User: The target is a NUDIX hydrolase from Lactiplantibacillus pentosus: MVEIIAHVLIPTNRGFLILQRTRKEYGNKNVYPGYWDIPGGLAINNEIPRETAIRECMEETGLKVKISRIIWEDSVLDKDKNHVFTRLVYLAHEISADQKIYLNREEHSEFVFVNSRQILSKRKVIPYLEKVLLQFL

The starting design is a 78-residue minibinder: NLVDPDKIYTEEELKELMKEYSKRFDEVMDKIVETGSEELLAKASALAFTARRVLGAVDPKAAKKLLKNLIRLIELVQ

This is the structural model for those sequences.
Amino acid sequence: MVEIIAHVLIPTNRGFLILQRTRKEYGNKNVYPGYWDIPGGLAINNEIPRETAIRECMEETGLKVKISRIIWEDSVLDKDKNHVFTRLVYLAHEISADQKIYLNREEHSEFVFVNSRQILSKRKVIPYLEKVLLQFL
Amino acid sequence: NLVDPDKIYTEEELKELMKEYSKRFDEVMDKIVETGSEELLAKASALAFTARRVLGAVDPKAAKKLLKNLIRLIELVQ
């Protein structure tokens, strides 16, 4: 069985949008609390990965985006369930420049833009995302 | 297991079970983060998949949250 996690990396004129994970989400602790991530989540039934990435972005940030291309894949294996979790990262662009960010505060506490390795290094970023961002900065 | 397969649960009882699954998952998660134990990862996996299978219709956000955390725990241990 393979489960899909789909994300969007959104370049803007200020840099790449990243979101700070809350310490708790819907009353439960987070893994990587306070770490920086990008919009994304698990695919649901009858959803292709591009749709997942767009839906999660809208839910988490209020942004409407258009997918450009896939830029990253990695996977992990749950050995006990013989389940593979595959992460896909899409490059995506805001459909208009005048959109405002409205964070879902249950999931994310802050957002910033990263346009340099110096700014990236000041933040605790989830390891996969650090690898992704270093391809562009 | 927290779920009795022979019992018919009300929606309120299922939501309370979801809270208990989440609580137990958080306890196992803390130990995995502290120790890196692959054995405890199996327990986290069982909690997350059982919650999605049995309780996912009643509280889909909570069930999805446990799976998202499980993925992160697997990445952290591996």

Where do they meet?

Advisor: The structures and outcomes here are all computed predictions, not measurements. Binder helix 3 supplies most of the interface, lying against target Ile5, Val31, Leu42, Val76 and Phe85 and pairing with nearby charges. Helix 1 meets the target loop around Lys29, while helix 2 sits by target Asp78, Lys81 and His83.

User: What does p.Ser22Val do?

Advisor: Predicted affinity is essentially unchanged. In binder helix 1, Ser22 only grazes target Asn28, whereas valine rests against it. Binder Met29 and Lys64 lose some packing, perhaps offsetting that gain. The starting design stays.

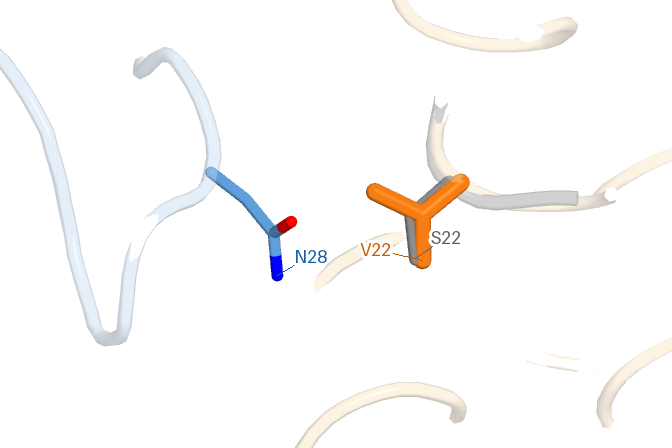
The p.Ser22Val substitution beside target Asn28, with the old side chain gray, the new one orange and the target blue. Each close-up shows one of several predicted models, with close polar atoms joined by dashes; only those that persist from model to model count as bonds in the text.

User: And p.Arg72Lys + p.Ile74Phe?

Advisor: This candidate is a far poorer predicted binder, with no reliable placement on the target. In helix 3, Arg72 normally forms a salt bridge with target Asp37, and Ile74 contacts target Val76, Asp78 and Phe85. Lysine lacks arginine's broad hydrogen-bonding group and phenylalanine may crowd its neighbours, but their effects cannot be separated.

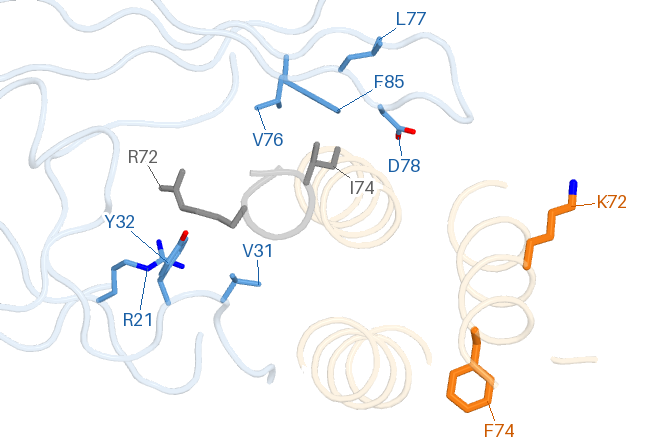
The p.Arg72Lys + p.Ile74Phe pair, overlaid on the earlier pose near target Val31, Tyr32, Val76 and Phe85.

User: How does p.Asn69Gln fare?

Advisor: Predicted affinity decreases sharply. Asn69, in helix 3, hydrogen-bonds to the backbone of target Lys29 and Val31; with glutamine, the binding arrangement is uncertain. Both carry an amide, so the extra carbon probably spoils the hydrogen-bond geometry.

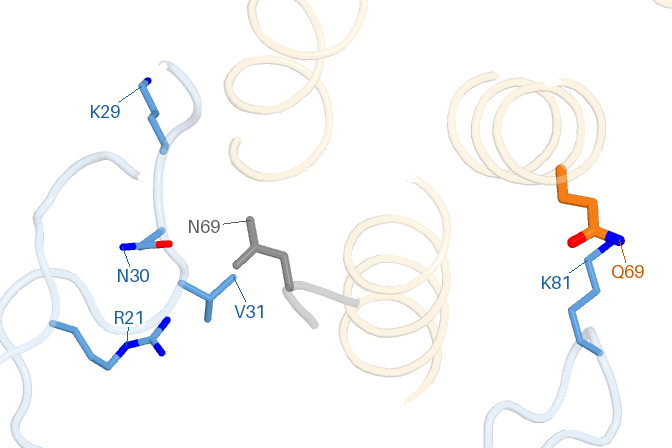
The p.Asn69Gln substitution, superimposed on the earlier pose beside target Lys29, Asn30 and Val31.

User: What about p.Lys65Ala + p.Leu67Ile + p.Ile74Leu?

Advisor: It is far inferior by the score and yields no dependable complex. In the starting helix 3, Lys65 hydrogen-bonds to the backbone of target Asn28 and Lys29, Leu67 touches target Leu42, and Ile74 lies against target Phe85. Losing those bonds while reshaping the packing may be too much, though no single substitution can be blamed.

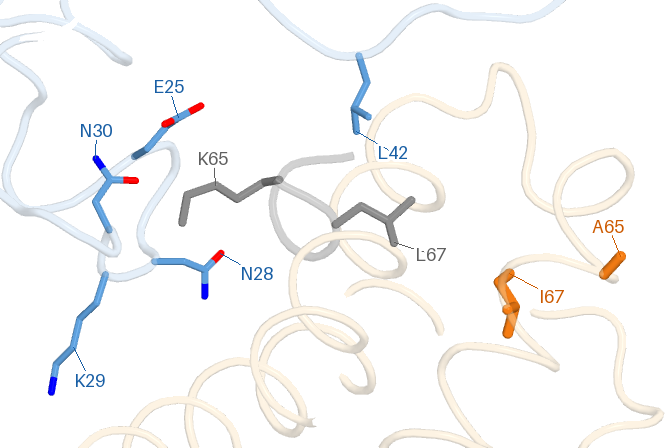
The p.Lys65Ala + p.Leu67Ile substitutions on the earlier pose, with target Glu25, Asn28, Lys29 and Leu42.

User: What happens with p.Glu38Leu?

Advisor: Predicted affinity decreases. Glu38, in helix 2, just brushes target Lys79, and leucine makes no lasting contact. A weak charge attraction may be lost, but the contacts explain little.

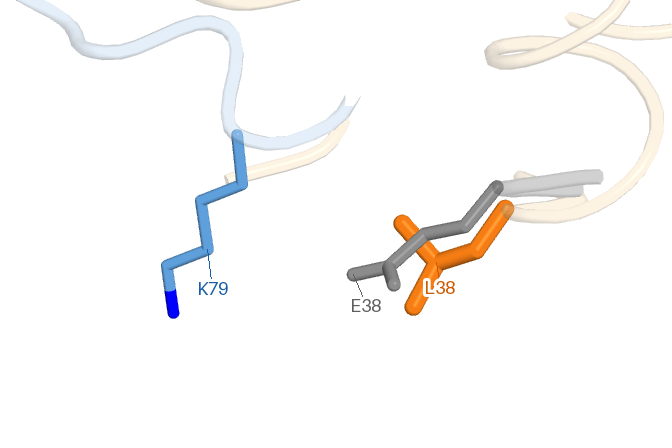
The p.Glu38Leu substitution near target Lys79.

User: And p.Met29Ala + p.Ile74Leu?

Advisor: Predicted affinity increases, making this the best design so far, and both substitutions carry forward. In helix 1, alanine gives up methionine's packing against target Lys29, Asn30 and Val31. Leu74 keeps isoleucine's partners, while binder Leu76 loses target Tyr32. Leucine's shape may fit better, or the loop may benefit from extra room; the contacts do not settle it.

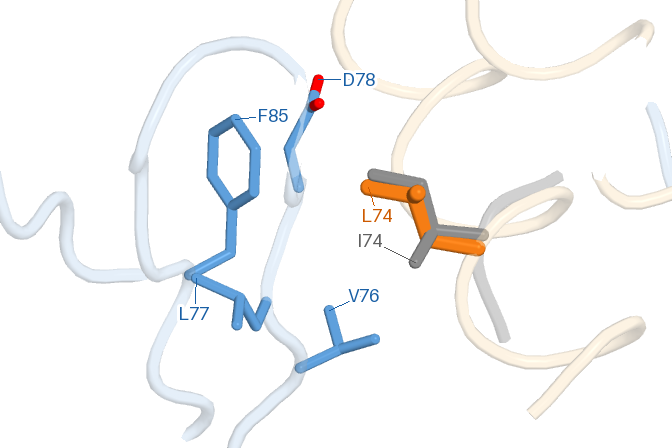
The p.Ile74Leu substitution among target Val76, Leu77, Asp78 and Phe85.

User: From there, what does p.Asn69Leu + p.Leu73Glu give?

Advisor: A much poorer predicted binder, with no convincing docked position. Leucine's side chain cannot replace Asn69's hydrogen bonds to the target backbone, and glutamate puts a charge where binder Leu73 meets the nonpolar target Val31. Either could account for the loss.

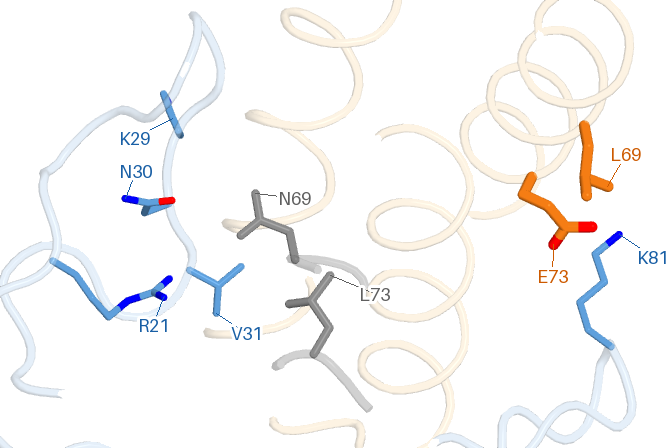
The p.Asn69Leu + p.Leu73Glu pair, overlaid on the earlier pose by target Lys29, Asn30 and Val31.

User: How about p.Ala42Met + p.Phe49Ser?

Advisor: By the score, it is greatly inferior. In helix 2, methionine touches target Asp80 just as alanine does. Phe49 spans target Lys81, His83 and Phe85, but serine reaches only Lys81. Lost aromatic packing is a plausible cause, although methionine's effect is not isolated.

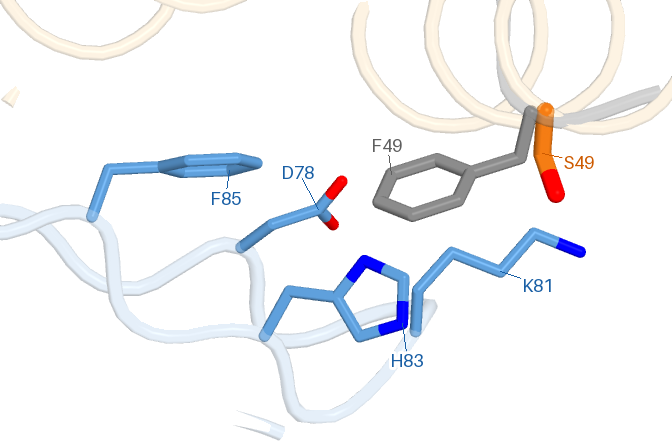
The p.Phe49Ser substitution with target Asp78, Lys81, His83 and Phe85.

User: What follows from p.Ala62Glu?

Advisor: Predicted affinity decreases steeply, and the binder's placement becomes uncertain. Ala62, in helix 3, has no consistent target contact, so lost contacts do not explain this. A larger, charged side chain may fit badly near target Asn28.

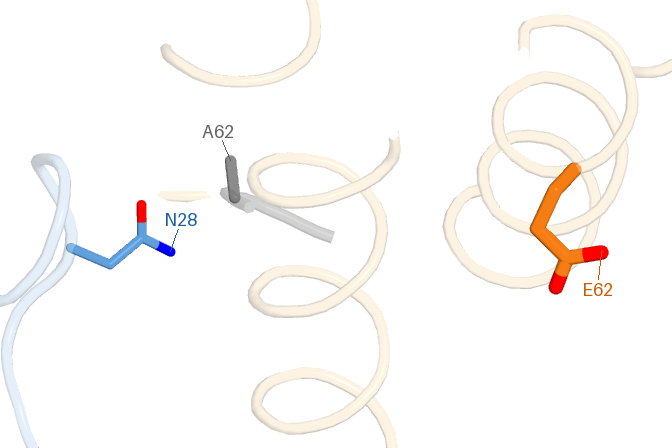
The p.Ala62Glu substitution on the earlier pose, near target Asn28.

User: And p.Lys65Glu + p.Arg72Lys + p.Leu74Gln?

Advisor: This is a far poorer predicted binder, lacking a trustworthy bound structure. It reverses the binder's charge beside target Glu25, alters the partner of target Asp37, and brings a polar amide to target Val76 and Phe85. Any of these could contribute.

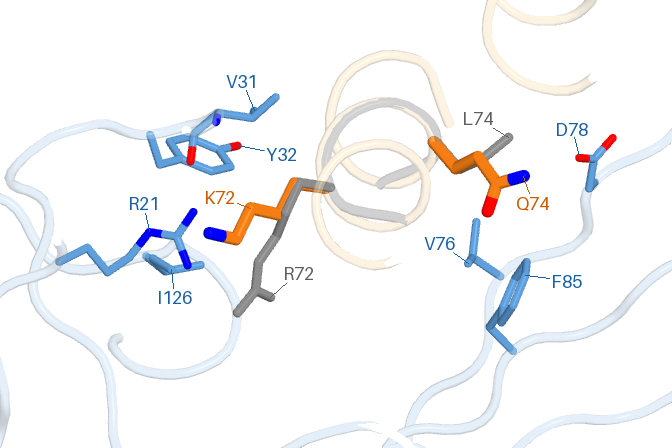
The p.Arg72Lys + p.Leu74Gln substitutions, superimposed on the earlier pose with target Val31, Tyr32, Val76 and Phe85.

User: What does p.Leu74Gln do alone?

Advisor: Predicted affinity again decreases greatly, with no reliable docking. Leucine covers target Val76 and Phe85 alongside Asp78, and burying a polar amide there probably costs hydrogen bonds to water. This substitution suffices for a large loss, leaving the effects of its earlier companions unknown.

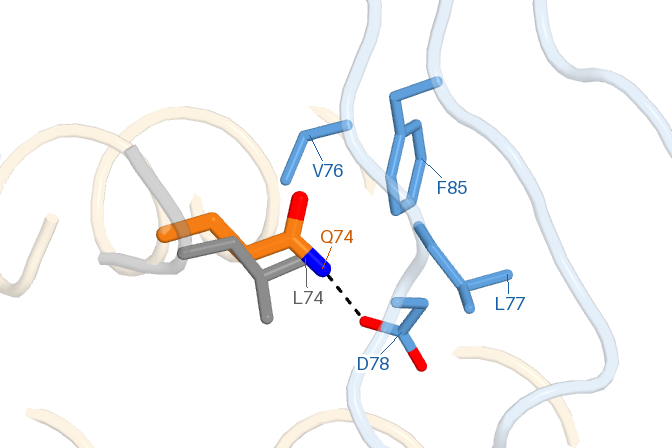
The p.Leu74Gln substitution beside target Val76, Asp78 and Phe85.

User: How does p.Lys65Ala + p.Leu66Phe + p.Ile71Val compare?

Advisor: It is superior by the score and becomes the best design so far. Along helix 3, Ala65 still touches target Glu25 but gives up lysine's contacts with target Asn28 and Asn30. Phe66 reaches target Asn28, where leucine has no stable contact, and Val71 retains target Ile5 and Phe85.

Elsewhere, binder Lys61 and Lys68 gain salt bridges to target Glu59 and Glu107 respectively, and the backbone of binder Ala62 hydrogen-bonds to target Asn28. Binder Leu67 loses target Phe85. The helix may settle differently, and the credit belongs to the combination.

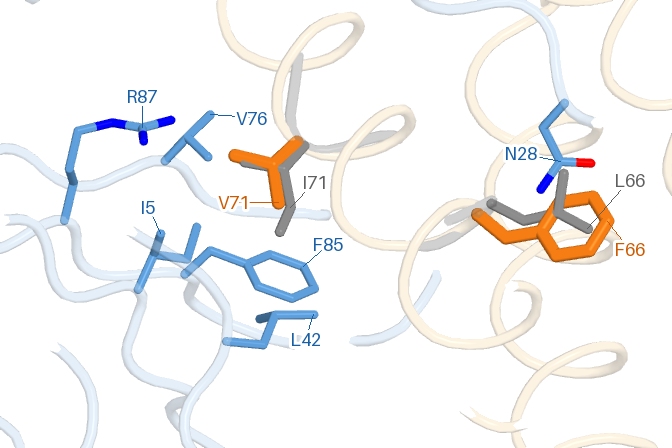
The p.Leu66Phe + p.Ile71Val substitutions with target Ile5, Asn28, Leu42 and Phe85.

User: What about p.Phe49Tyr?

Advisor: The candidate is a poorer predicted binder. Tyrosine gains a hydrogen bond to target His83 but loses the packing against target Phe85, and binder Asn69 loses a hydrogen bond to target Arg21. The new polar contact apparently does not repay those losses.

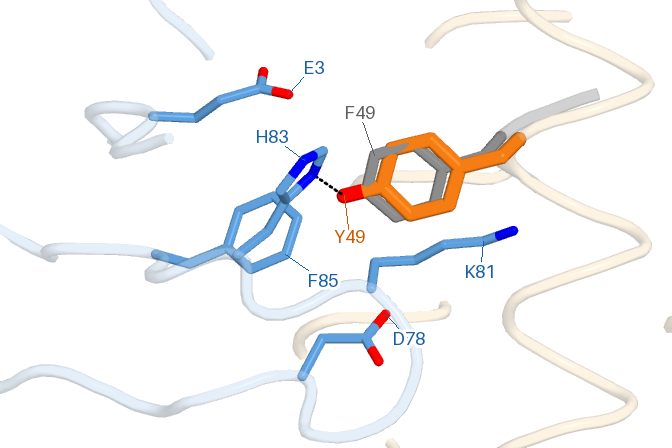
The p.Phe49Tyr substitution by target Lys81, His83 and Phe85.

User: And p.Leu67Ile?

Advisor: Predicted affinity increases, so this is now the best design so far. Isoleucine keeps target Leu42 and adds target Phe85, although binder Asn69 loses its bond to target Arg21. Branching nearer the backbone seems to suit this nonpolar patch. The design now contains all of p.Lys65Ala + p.Leu67Ile + p.Ile74Leu, which fares so badly in the starting sequence, showing how much the surrounding residues matter.

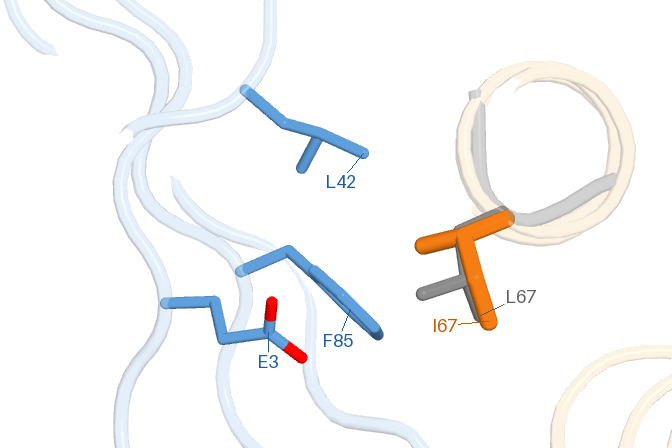
The p.Leu67Ile substitution with target Glu3, Leu42 and Phe85.

User: What comes of p.Phe49Leu + p.Lys68Thr + p.Val71Ile?

Advisor: It is far inferior by the score, and no credible complex emerges. The binder loses its ring against target His83 and Phe85, loses the charge that pairs with target Glu25 and Glu107, and regains bulk near target Ile5. Each substitution's share is unresolved.

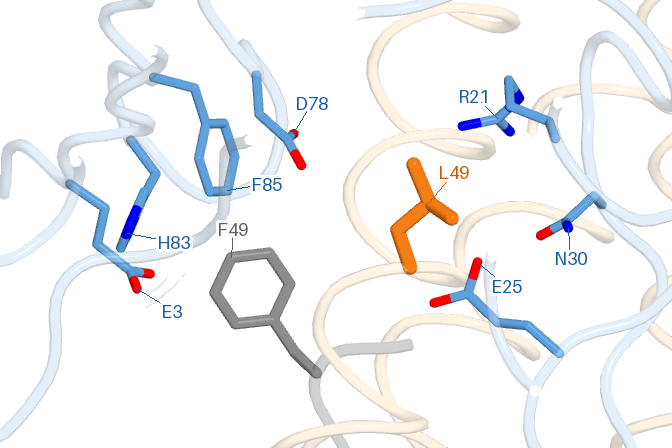
The p.Phe49Leu substitution, overlaid on the earlier pose with target Asp78, His83 and Phe85.

User: How about p.Ala62Gly + p.Glu75Asp?

Advisor: Predicted affinity decreases. Glycine preserves the backbone hydrogen bond to target Asn28. Asp75, in helix 3, keeps the salt bridge to target Arg87 but sits near the like charge of target Asp74. Binder Arg72 also loses its bridge to target Asp37, and binder Asn69 its bond to target Asn30. Repulsion or a more flexible helix could be responsible.

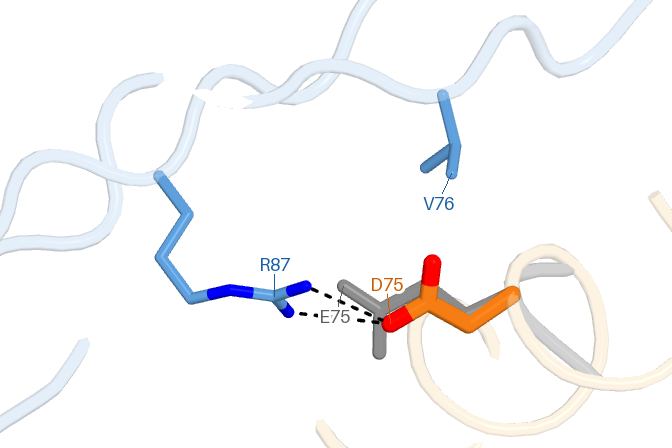
The p.Glu75Asp substitution beside target Val76 and Arg87.

User: Which design is best overall?

Advisor: The one carrying p.Met29Ala + p.Lys65Ala + p.Leu66Phe + p.Leu67Ile + p.Ile71Val + p.Ile74Leu. It is a far better predicted binder than the start, with a confidently modelled interface.

Its sequence is: NLVDPDKIYTEEELKELMKEYSKRFDEVADKIVETGSEELLAKASALAFTARRVLGAVDPKAAKAFIKNLVRLLELVQ

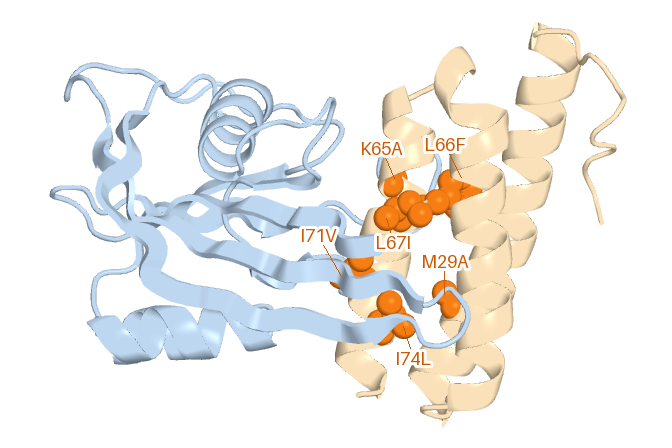
The final complex, with the target pale blue, the binder pale orange and the substituted side chains as orange spheres.

User: What does this target want from a binder?

Advisor: The predictions favor nonpolar side chains gathered around target Phe85: binder Phe49, Ile67, Val71 and Leu74. They also favor the short amide of binder Asn69 against the target loop backbone. Salt bridges surround this packing, joining binder Lys68 to target Glu25 and Glu107, binder Arg72 to target Asp37, and binder Glu75 to target Arg87, though none is tested alone. Near target Asn28, the preferred binder has small Ala62 and Ala65 with aromatic Phe66.

The predictions disfavor glutamine at binder position 69 or 74, glutamate at 62, tyrosine at 49 and leucine at 38. Substitutions favored as a group are best kept together, since the same change can fare differently in another background.